The target is the ubiquitin-like domain of the Arabidopsis thaliana ubiquitin-like domain-containing CTD phosphatase.

Target sequence: LTLTVKWNGKEYTVRICADDSVAELKRRICLLTTVLPKRQKLLYPKIGNKLSDDSLLLSSISFKPSLKMTMIGTVEDD

Starting nanobody, numbered sequentially: QVQLQESGGGLVQAGGSLRLSCAASGTTVSGNPVGWYRQAPGKERELVAGITLNGRPDYADSVKGRFTISRDNAKNTVYLQMNSLKPEDTAVYYCAVFVVEGYVYPKVYDYWGQGTQVTVSS

Predicted starting complex, target first:
């Protein structure tokens, strides 16, 4: 499963297993962006709030290669 | 070609400690995100500790305060220090490096080791 994730003026092309959960997707995005998973809001066309459910498997979501995910979130300052 | 070689797994009593090592060749661990994942039989693979692109460590809640990720850039090696081990930590542990290429359109290439078994007996 290959996803394009938009954040902070960049578009990341990310590989991830369809058997992975939304929680794991957020952790992968955290590795790339330093935005903690709990600070991430993931948006994707026509799926409502499914990406707010960390336990949901990515295989249950209809991703399309032409569409992009948007991550909204900030790096925590410490 | 990128190769990752894990070592340091084994059998340990509950409350014990292990240190996992992941030696990389064909890429550098410096400047790329790295992580330690684990998978127990019949369970989903999970990230337990990682170092982000900016160099910041992050941990799963289940291991915070017990596990420490680090890297030695001179040896091109990533470590996972595992303390206060519990039977539920029993899994195959995999290291991963996520090589990021590009600036505006970063492409991420994931590379994985073969895994090392950690077994924590009660």
């Amino acid at each position: 499963l290959t996803l394009t994730v938009k954040w902070n003026g960049k578009e990341y092309t990310v590989r991830i297993c369809a058997d992975d959960s939304v929680a794991e997707l957020k952790r992968r995005i955290c590795l790339l962006t330093t935005v903690l998973p709990k600070r991430q809001k993931l948006l994707y066309p026509k799926i409502g709030n499914k990406l707010s459910d960390d336990s949901l498997l990515l295989s249950s979501i209809s991703f399309k290669p032409s569409l992009k995910m948007t991550m909204i979130g900030t790096v925590e300052d410490d | 070609q990128v190769q990752l070689q894990e070592s340091g797994g084994g059998l340990v009593q509950a409350g014990g400690s292990l240190r996992l090592s992941c030696a990389a060749s064909g890429t550098t661990v410096s400047g790329n995100p790295v992580g330690w994942y684990r998978q127990a039989p019949g369970k989903e693979r999970e990230l337990v500790a990682g170092i982000t692109l900016n160099g910041r460590p992050d941990y799963a809640d289940s291991v915070k305060g017990r596990f420490t990720i680090s890297r030695d850039n001179a040896k091109n090696t990533v470590y996972l220090q595992m303390n206060s081990l519990k039977p539920e930590d029993t899994a195959v542990y995999y290291c991963a490096v996520f090589v990021v290429e590009g600036y505006v359109y970063p492409k991420v290439y994931d590379y994985w080791g073969q895994g090392t078994q950690v077994t924590v007996s009660s």

Every structure here, and every verdict on whether a change strengthens, weakens or preserves binding, is computed rather than measured.

Problem: What does R56N do in the nanobody's CDR2 loop?

Solution: Predicted affinity is lower, so the starting design remains the baseline. The arginine rests against target T34, hydrogen-bonds to the E76 backbone and forms a salt bridge with D78. The mutant has no reliable modelled pose, but a short, neutral asparagine probably cannot do all those jobs.

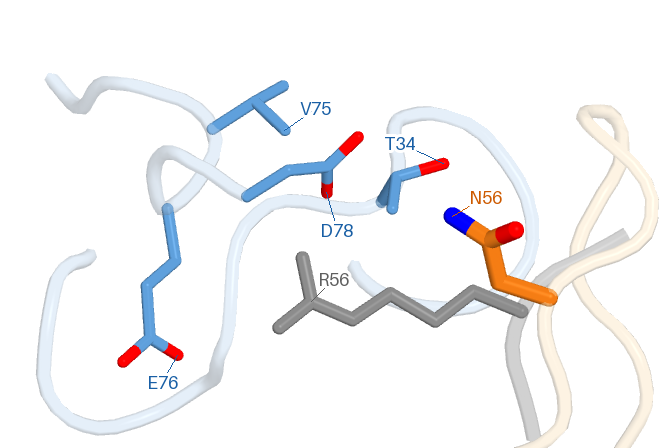
R56N beside target T34, V75, E76 and D78, with the old side chain gray, the new one orange and target residues blue. Each close-up shows one of several predicted models, with close polar atoms joined by dashes; the text goes by what most predictions agree on, which may be fewer bonds.

Problem: How does T52D, in the same loop, fare?

Solution: It comes out far behind in the prediction and cannot be placed confidently on the target. The threonine nestles against target C30, L31 and T34 and hydrogen-bonds to T34. Burying a charge in this partly nonpolar spot is likely costly.

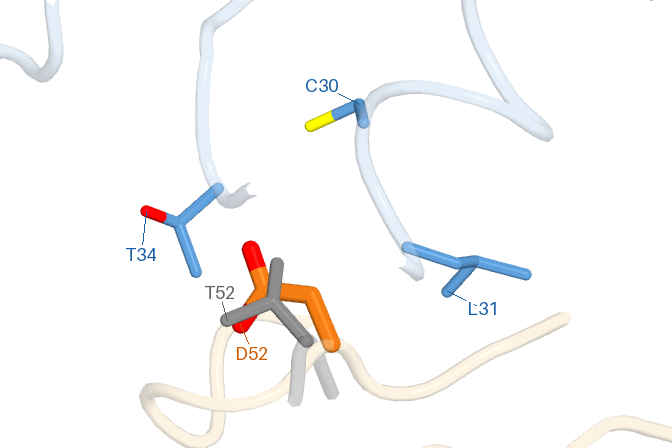
T52D with target C30, L31 and T34.

Problem: What happens when G50A adds a methyl group to CDR2?

Solution: The mutant is predicted to bind much more weakly, with no trustworthy pose. The glycine only grazes target L31. There may be no room for a side chain, or the backbone may need glycine's flexibility.

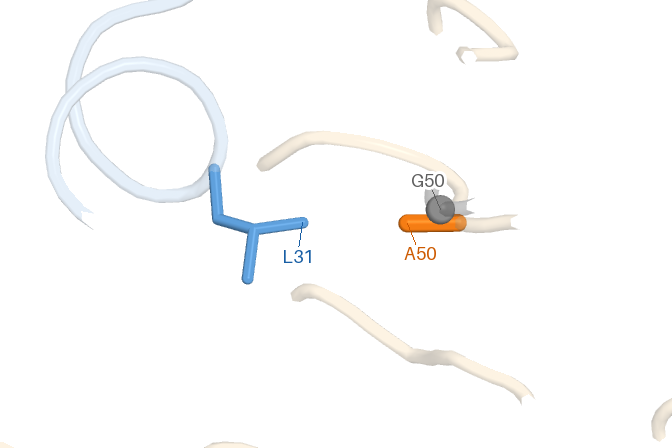
G50A next to target L31.

Problem: What about G50D at that position?

Solution: Predicted affinity is again much lower, and the pose uncertain. Aspartate would face the same constraints as alanine while also bringing a charge near the target's hydrophobic L31.

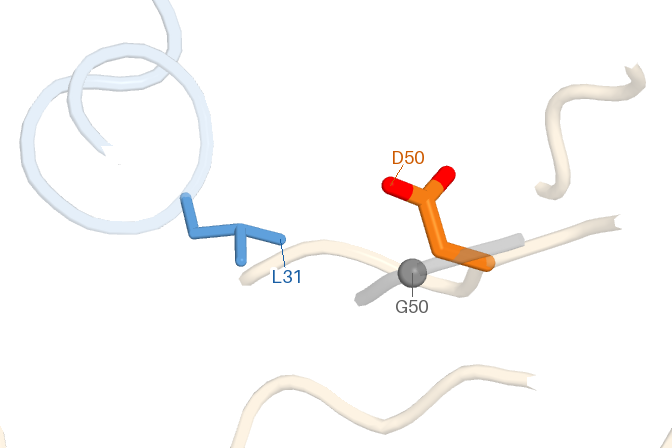
G50D next to target L31.

Problem: What is the effect of Y105F in CDR3?

Solution: Predicted binding is about the same, and the baseline stays. Either ring lies against target E11, suggesting that the hydroxyl adds little. Elsewhere, nanobody R56 loses its salt bridge to target D78 without an evident net cost.

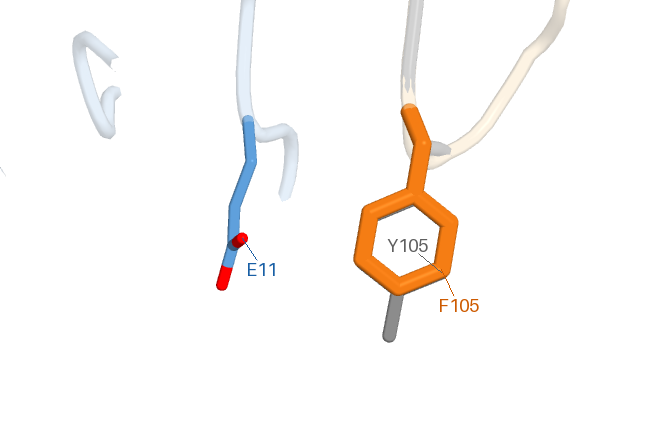
Y105F beside target E11.

Problem: How does Y103V, also in CDR3, compare?

Solution: It is predicted to bind more tightly and becomes the baseline. The contacts do not explain why. Tyrosine leans on target K10 whereas valine hardly reaches it, and nanobody Y37 loses a hydrogen bond to target E24.

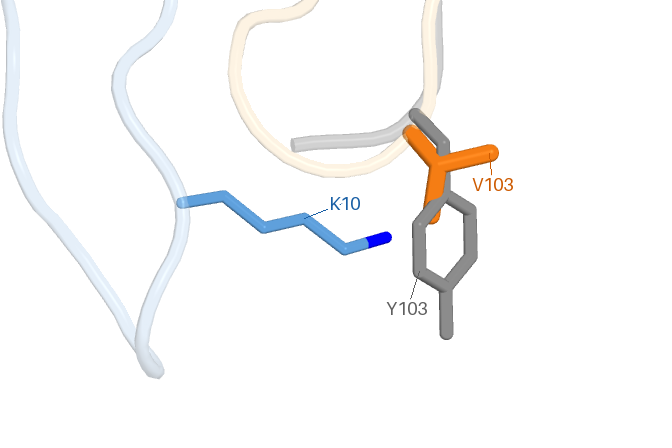
Y103V beside target K10.

Problem: With V103 in place, what does D58E do in CDR2?

Solution: This mutant comes out ahead in the prediction, and the change is carried forward. The side chain grows by one carbon and keeps its charge. Both acids merely brush target C30 and L36, so no new contact accounts for the gain.

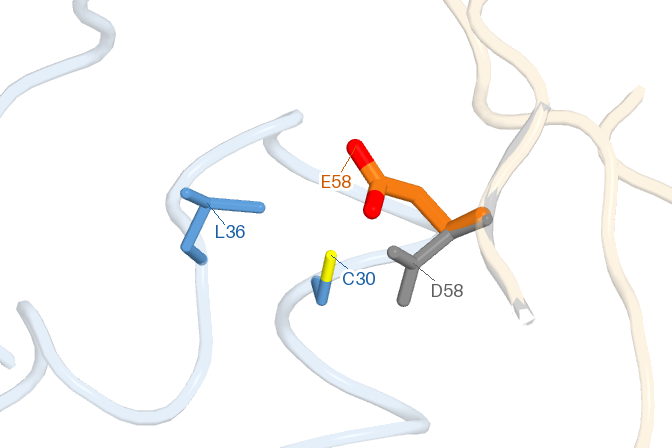
D58E with target C30 and L36.

Problem: What follows from F98V in CDR3?

Solution: Predicted affinity falls sharply, and no dependable pose emerges. The phenylalanine ring sits against target R28 and L31. Valine is also hydrophobic, but is probably too short to cover that stretch of helix.

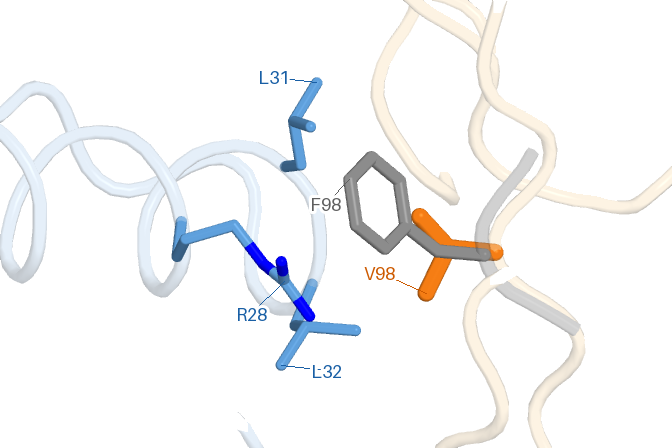
F98V with target R28, L31 and L32.

Problem: Back in CDR2, how does E58G fare?

Solution: It is predicted to bind more weakly. Glutamate's light touch on target C30 and L36 disappears. Nanobody T52, N54 and P106 also lose their packing against target C30, T34 and K10, respectively, so glycine may loosen the structure beyond its own position.

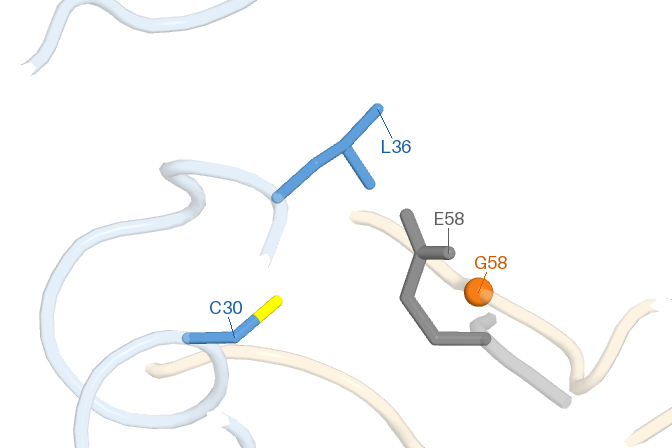
E58G with target C30 and L36.

Problem: What does E58V/P106L, spanning CDR2 and CDR3, do?

Solution: Predicted affinity is higher, and both changes join the baseline. V58 settles against target C30, which glutamate only skimmed. L106 keeps proline's contact with target Y12 and its backbone hydrogen bond to T13, gives up packing on K10 and E11, and adds a backbone bond to E11. Leucine has the backbone NH that proline lacks, which may let CDR3 pair more fully with this target strand.

Nanobody V108 also gains contact with target V14, while nanobody T52 leaves target C30 and nanobody D110 loses its salt bridge to target R15. This mutant alone cannot divide the credit between its changes.

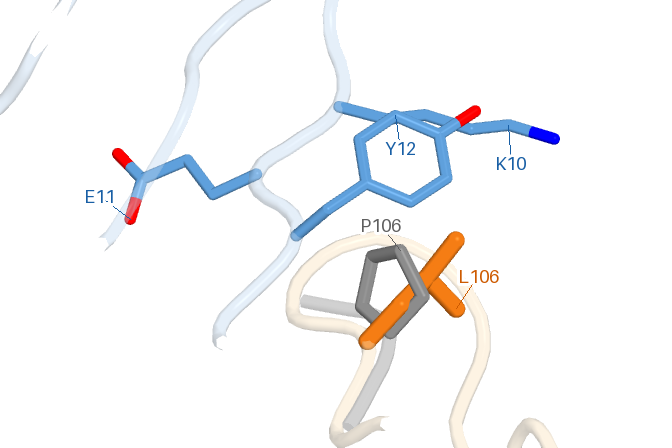
P106L with target K10, E11 and Y12.

Problem: How does the CDR3 pair V104G/V108T compare?

Solution: It falls far behind in the prediction. G104 preserves the backbone bond to target E11. T108 still touches target L32 and bonds to the T13 backbone, but valine's backbone-to-backbone pairing there and its contact with V14 are gone. New links from nanobody Y37 to target E24 and R28, and from nanobody D110 to target R15, do not compensate. A floppier strand, a polar group in a greasy spot, or both could be responsible.

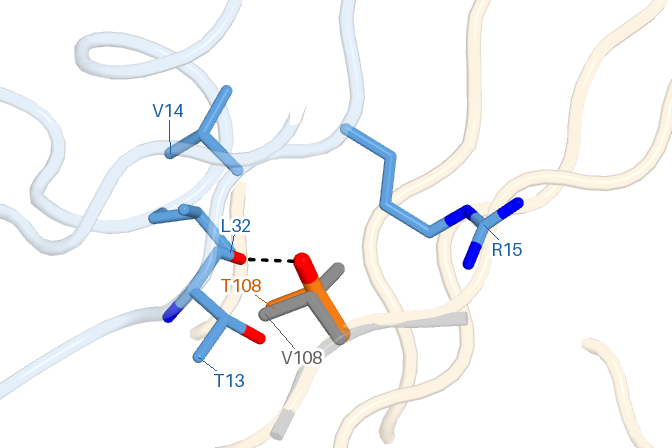
V108T with target T13, V14, R15 and L32.

Problem: What comes of I51Y/V103R, in CDR2 and CDR3?

Solution: The prediction is essentially unchanged, and neither change is kept. Before and after, position 51 scarcely meets target L31 and position 103 scarcely meets K10, which may be why larger side chains are tolerated. Nanobody Y37 gains a hydrogen bond to target R28 with no clear benefit.

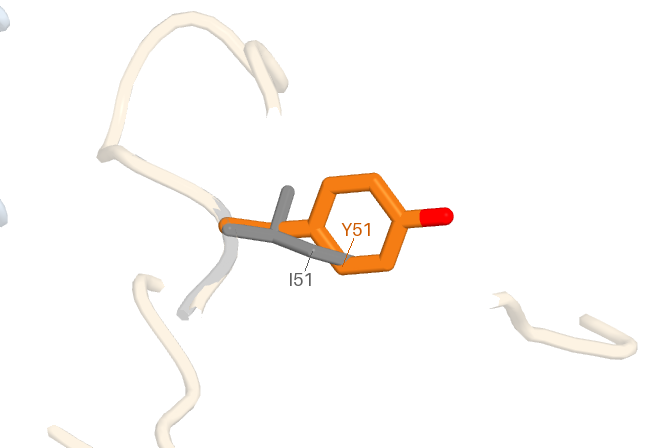
I51Y, with no target residue close enough to draw.

Problem: What if V103Y restores the original CDR3 tyrosine?

Solution: Predicted affinity holds level, so V103 stays. Both residues now only graze target K10. Valine's earlier advantage does not reappear, suggesting that it depends on the rest of the design.

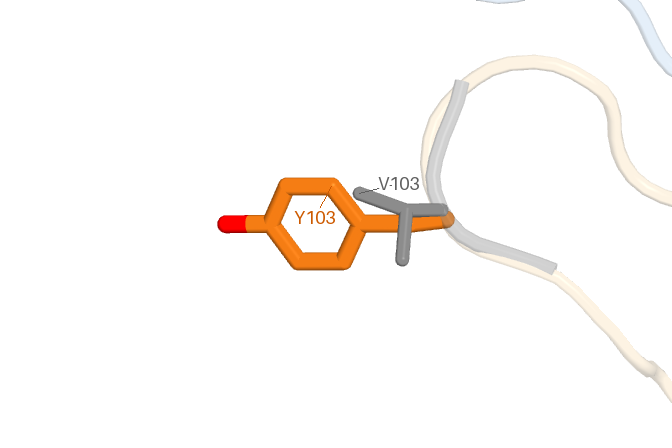
V103Y, with no target residue within drawing distance.

Problem: What does V108Q do in CDR3?

Solution: The mutant is predicted to bind more weakly. Glutamine retains the backbone bond to target T13 and the contact with L32 but, like threonine, loses V14. Nanobody Y37 gains a hydrogen bond to target E24, and nanobody L106 reaches target K10, yet a nonpolar fit between target V14 and L32 seems to matter more.

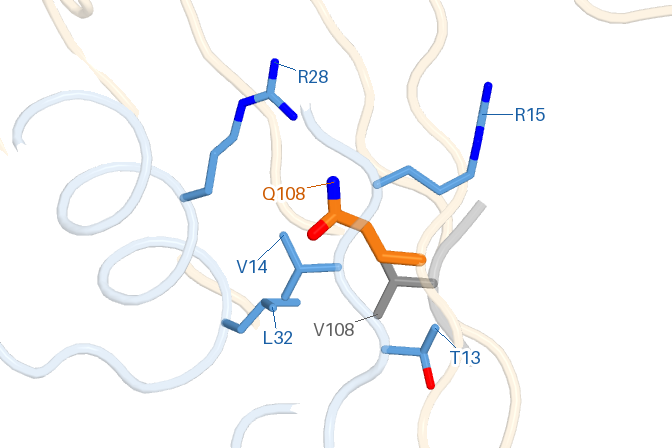
V108Q with target T13, V14, R15, R28 and L32.

Problem: How does G50W fare in CDR2?

Solution: Predicted affinity is much lower. Tryptophan presses against target C30 and L31, where glycine made little contact, but nanobody E44 loses its hydrogen bond to target S21 and nanobody V108 parts from target V14. A bond gained between nanobody Y37 and target E24 is no rescue. Together with alanine and aspartate, this suggests that a side chain here disturbs how the nanobody sits.

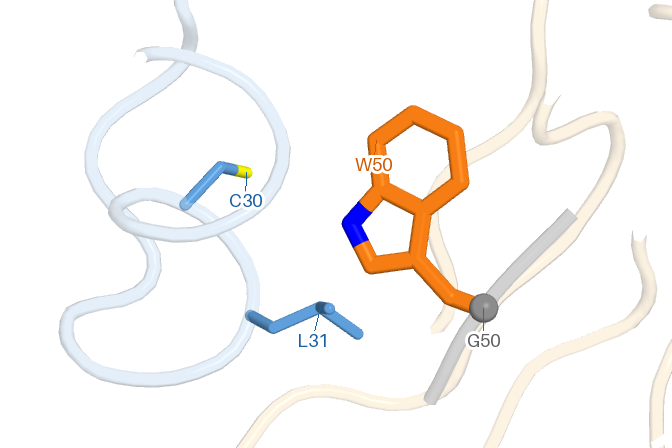
G50W with target C30 and L31.

Problem: What happens when V58E returns glutamate to CDR2?

Solution: The two designs are about even in the prediction, and V58 stays. Packing against target C30 gives way to glancing contact with C30 and L36, while nanobody Y37 gains a hydrogen bond to target R28. Since undoing E58V costs little, P106L probably supplies most of that pair's gain.

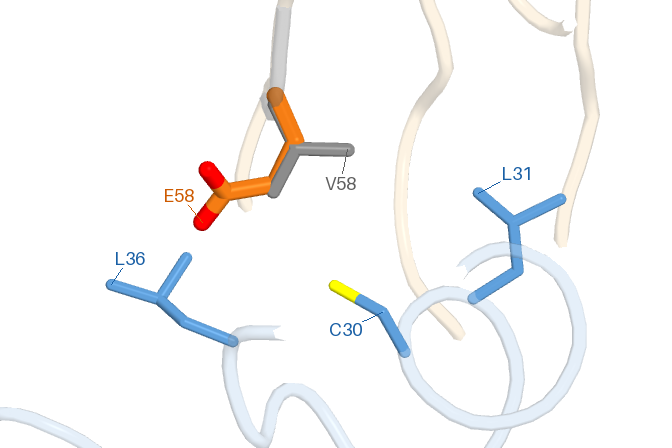
V58E with target C30, L31 and L36.

Problem: What is the effect of P33D/D110W, in CDR1 and CDR3?

Solution: It is predicted to bind far more weakly, and in a different pose. In the baseline, P33 rests on target L31 and D110 just reaches R15. Now D33 forms a salt bridge with target R27, and W110 lies against target C30 and T34. These contacts belong to a rearranged interface, and neither change can be blamed alone.

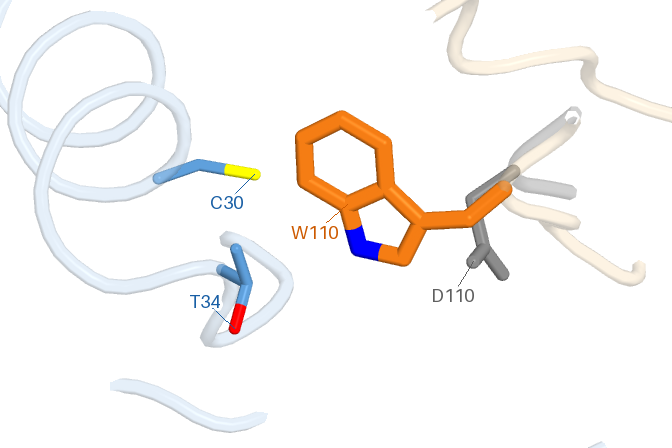
D110W with target C30 and T34, the baseline nanobody superimposed on the mutant's pose.

Problem: How does F98P/V104A in CDR3 compare?

Solution: It comes out far behind in the prediction. Neither new residue holds a stable contact, so the ring's packing on target R28 and L31 and position 104's backbone bond to target E11 both vanish. Nanobody V108 also loses target V14. The F98V result makes the missing ring a plausible cause, though V104A may contribute.

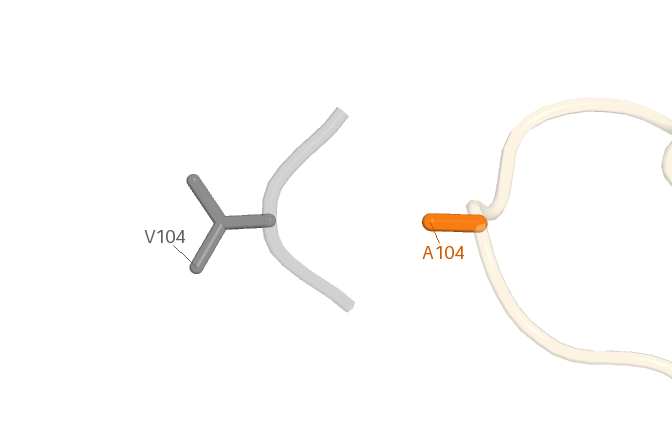
V104A, with the baseline superimposed on the mutant's pose and no target residue near enough to draw.

The best design overall is Y103V/D58V/P106L relative to the start. It is predicted to bind much more tightly than the starting nanobody, with moderate confidence in the modelled interface.

Final sequence: QVQLQESGGGLVQAGGSLRLSCAASGTTVSGNPVGWYRQAPGKERELVAGITLNGRPVYADSVKGRFTISRDNAKNTVYLQMNSLKPEDTAVYYCAVFVVEGVVYLKVYDYWGQGTQVTVSS

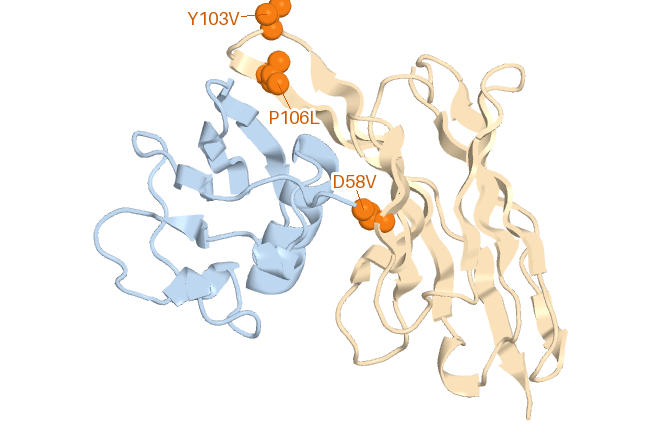
The final complex, with the target pale blue, the nanobody pale orange and side chains that differ from the start as orange spheres.

The predictions favor a binder that pairs with the target's E11 to T13 strand and covers the helix around L31. Nanobody positions 104, 106 and 108 supply the backbone pairing, helped by leucine's free NH at 106 and a nonpolar valine at 108. Nanobody P33, L47, T52, L53 and F98 cover the helix, with a small, uncharged threonine favored at 52 and an aromatic ring at 98. Around this core, the nanobody's long, positive R56 reaches target D78, and its framework residues E44 and R45 meet target S21 and D20. Nanobody position 58 accepts valine or glutamate, and 103 and 105 allow some variation.

In the nanobody, the predictions argue against adding a side chain at 50, putting aspartate at 52, shortening R56 to asparagine, using glycine at 58, removing the ring at 98 or making 108 polar, even when such a change creates new contacts.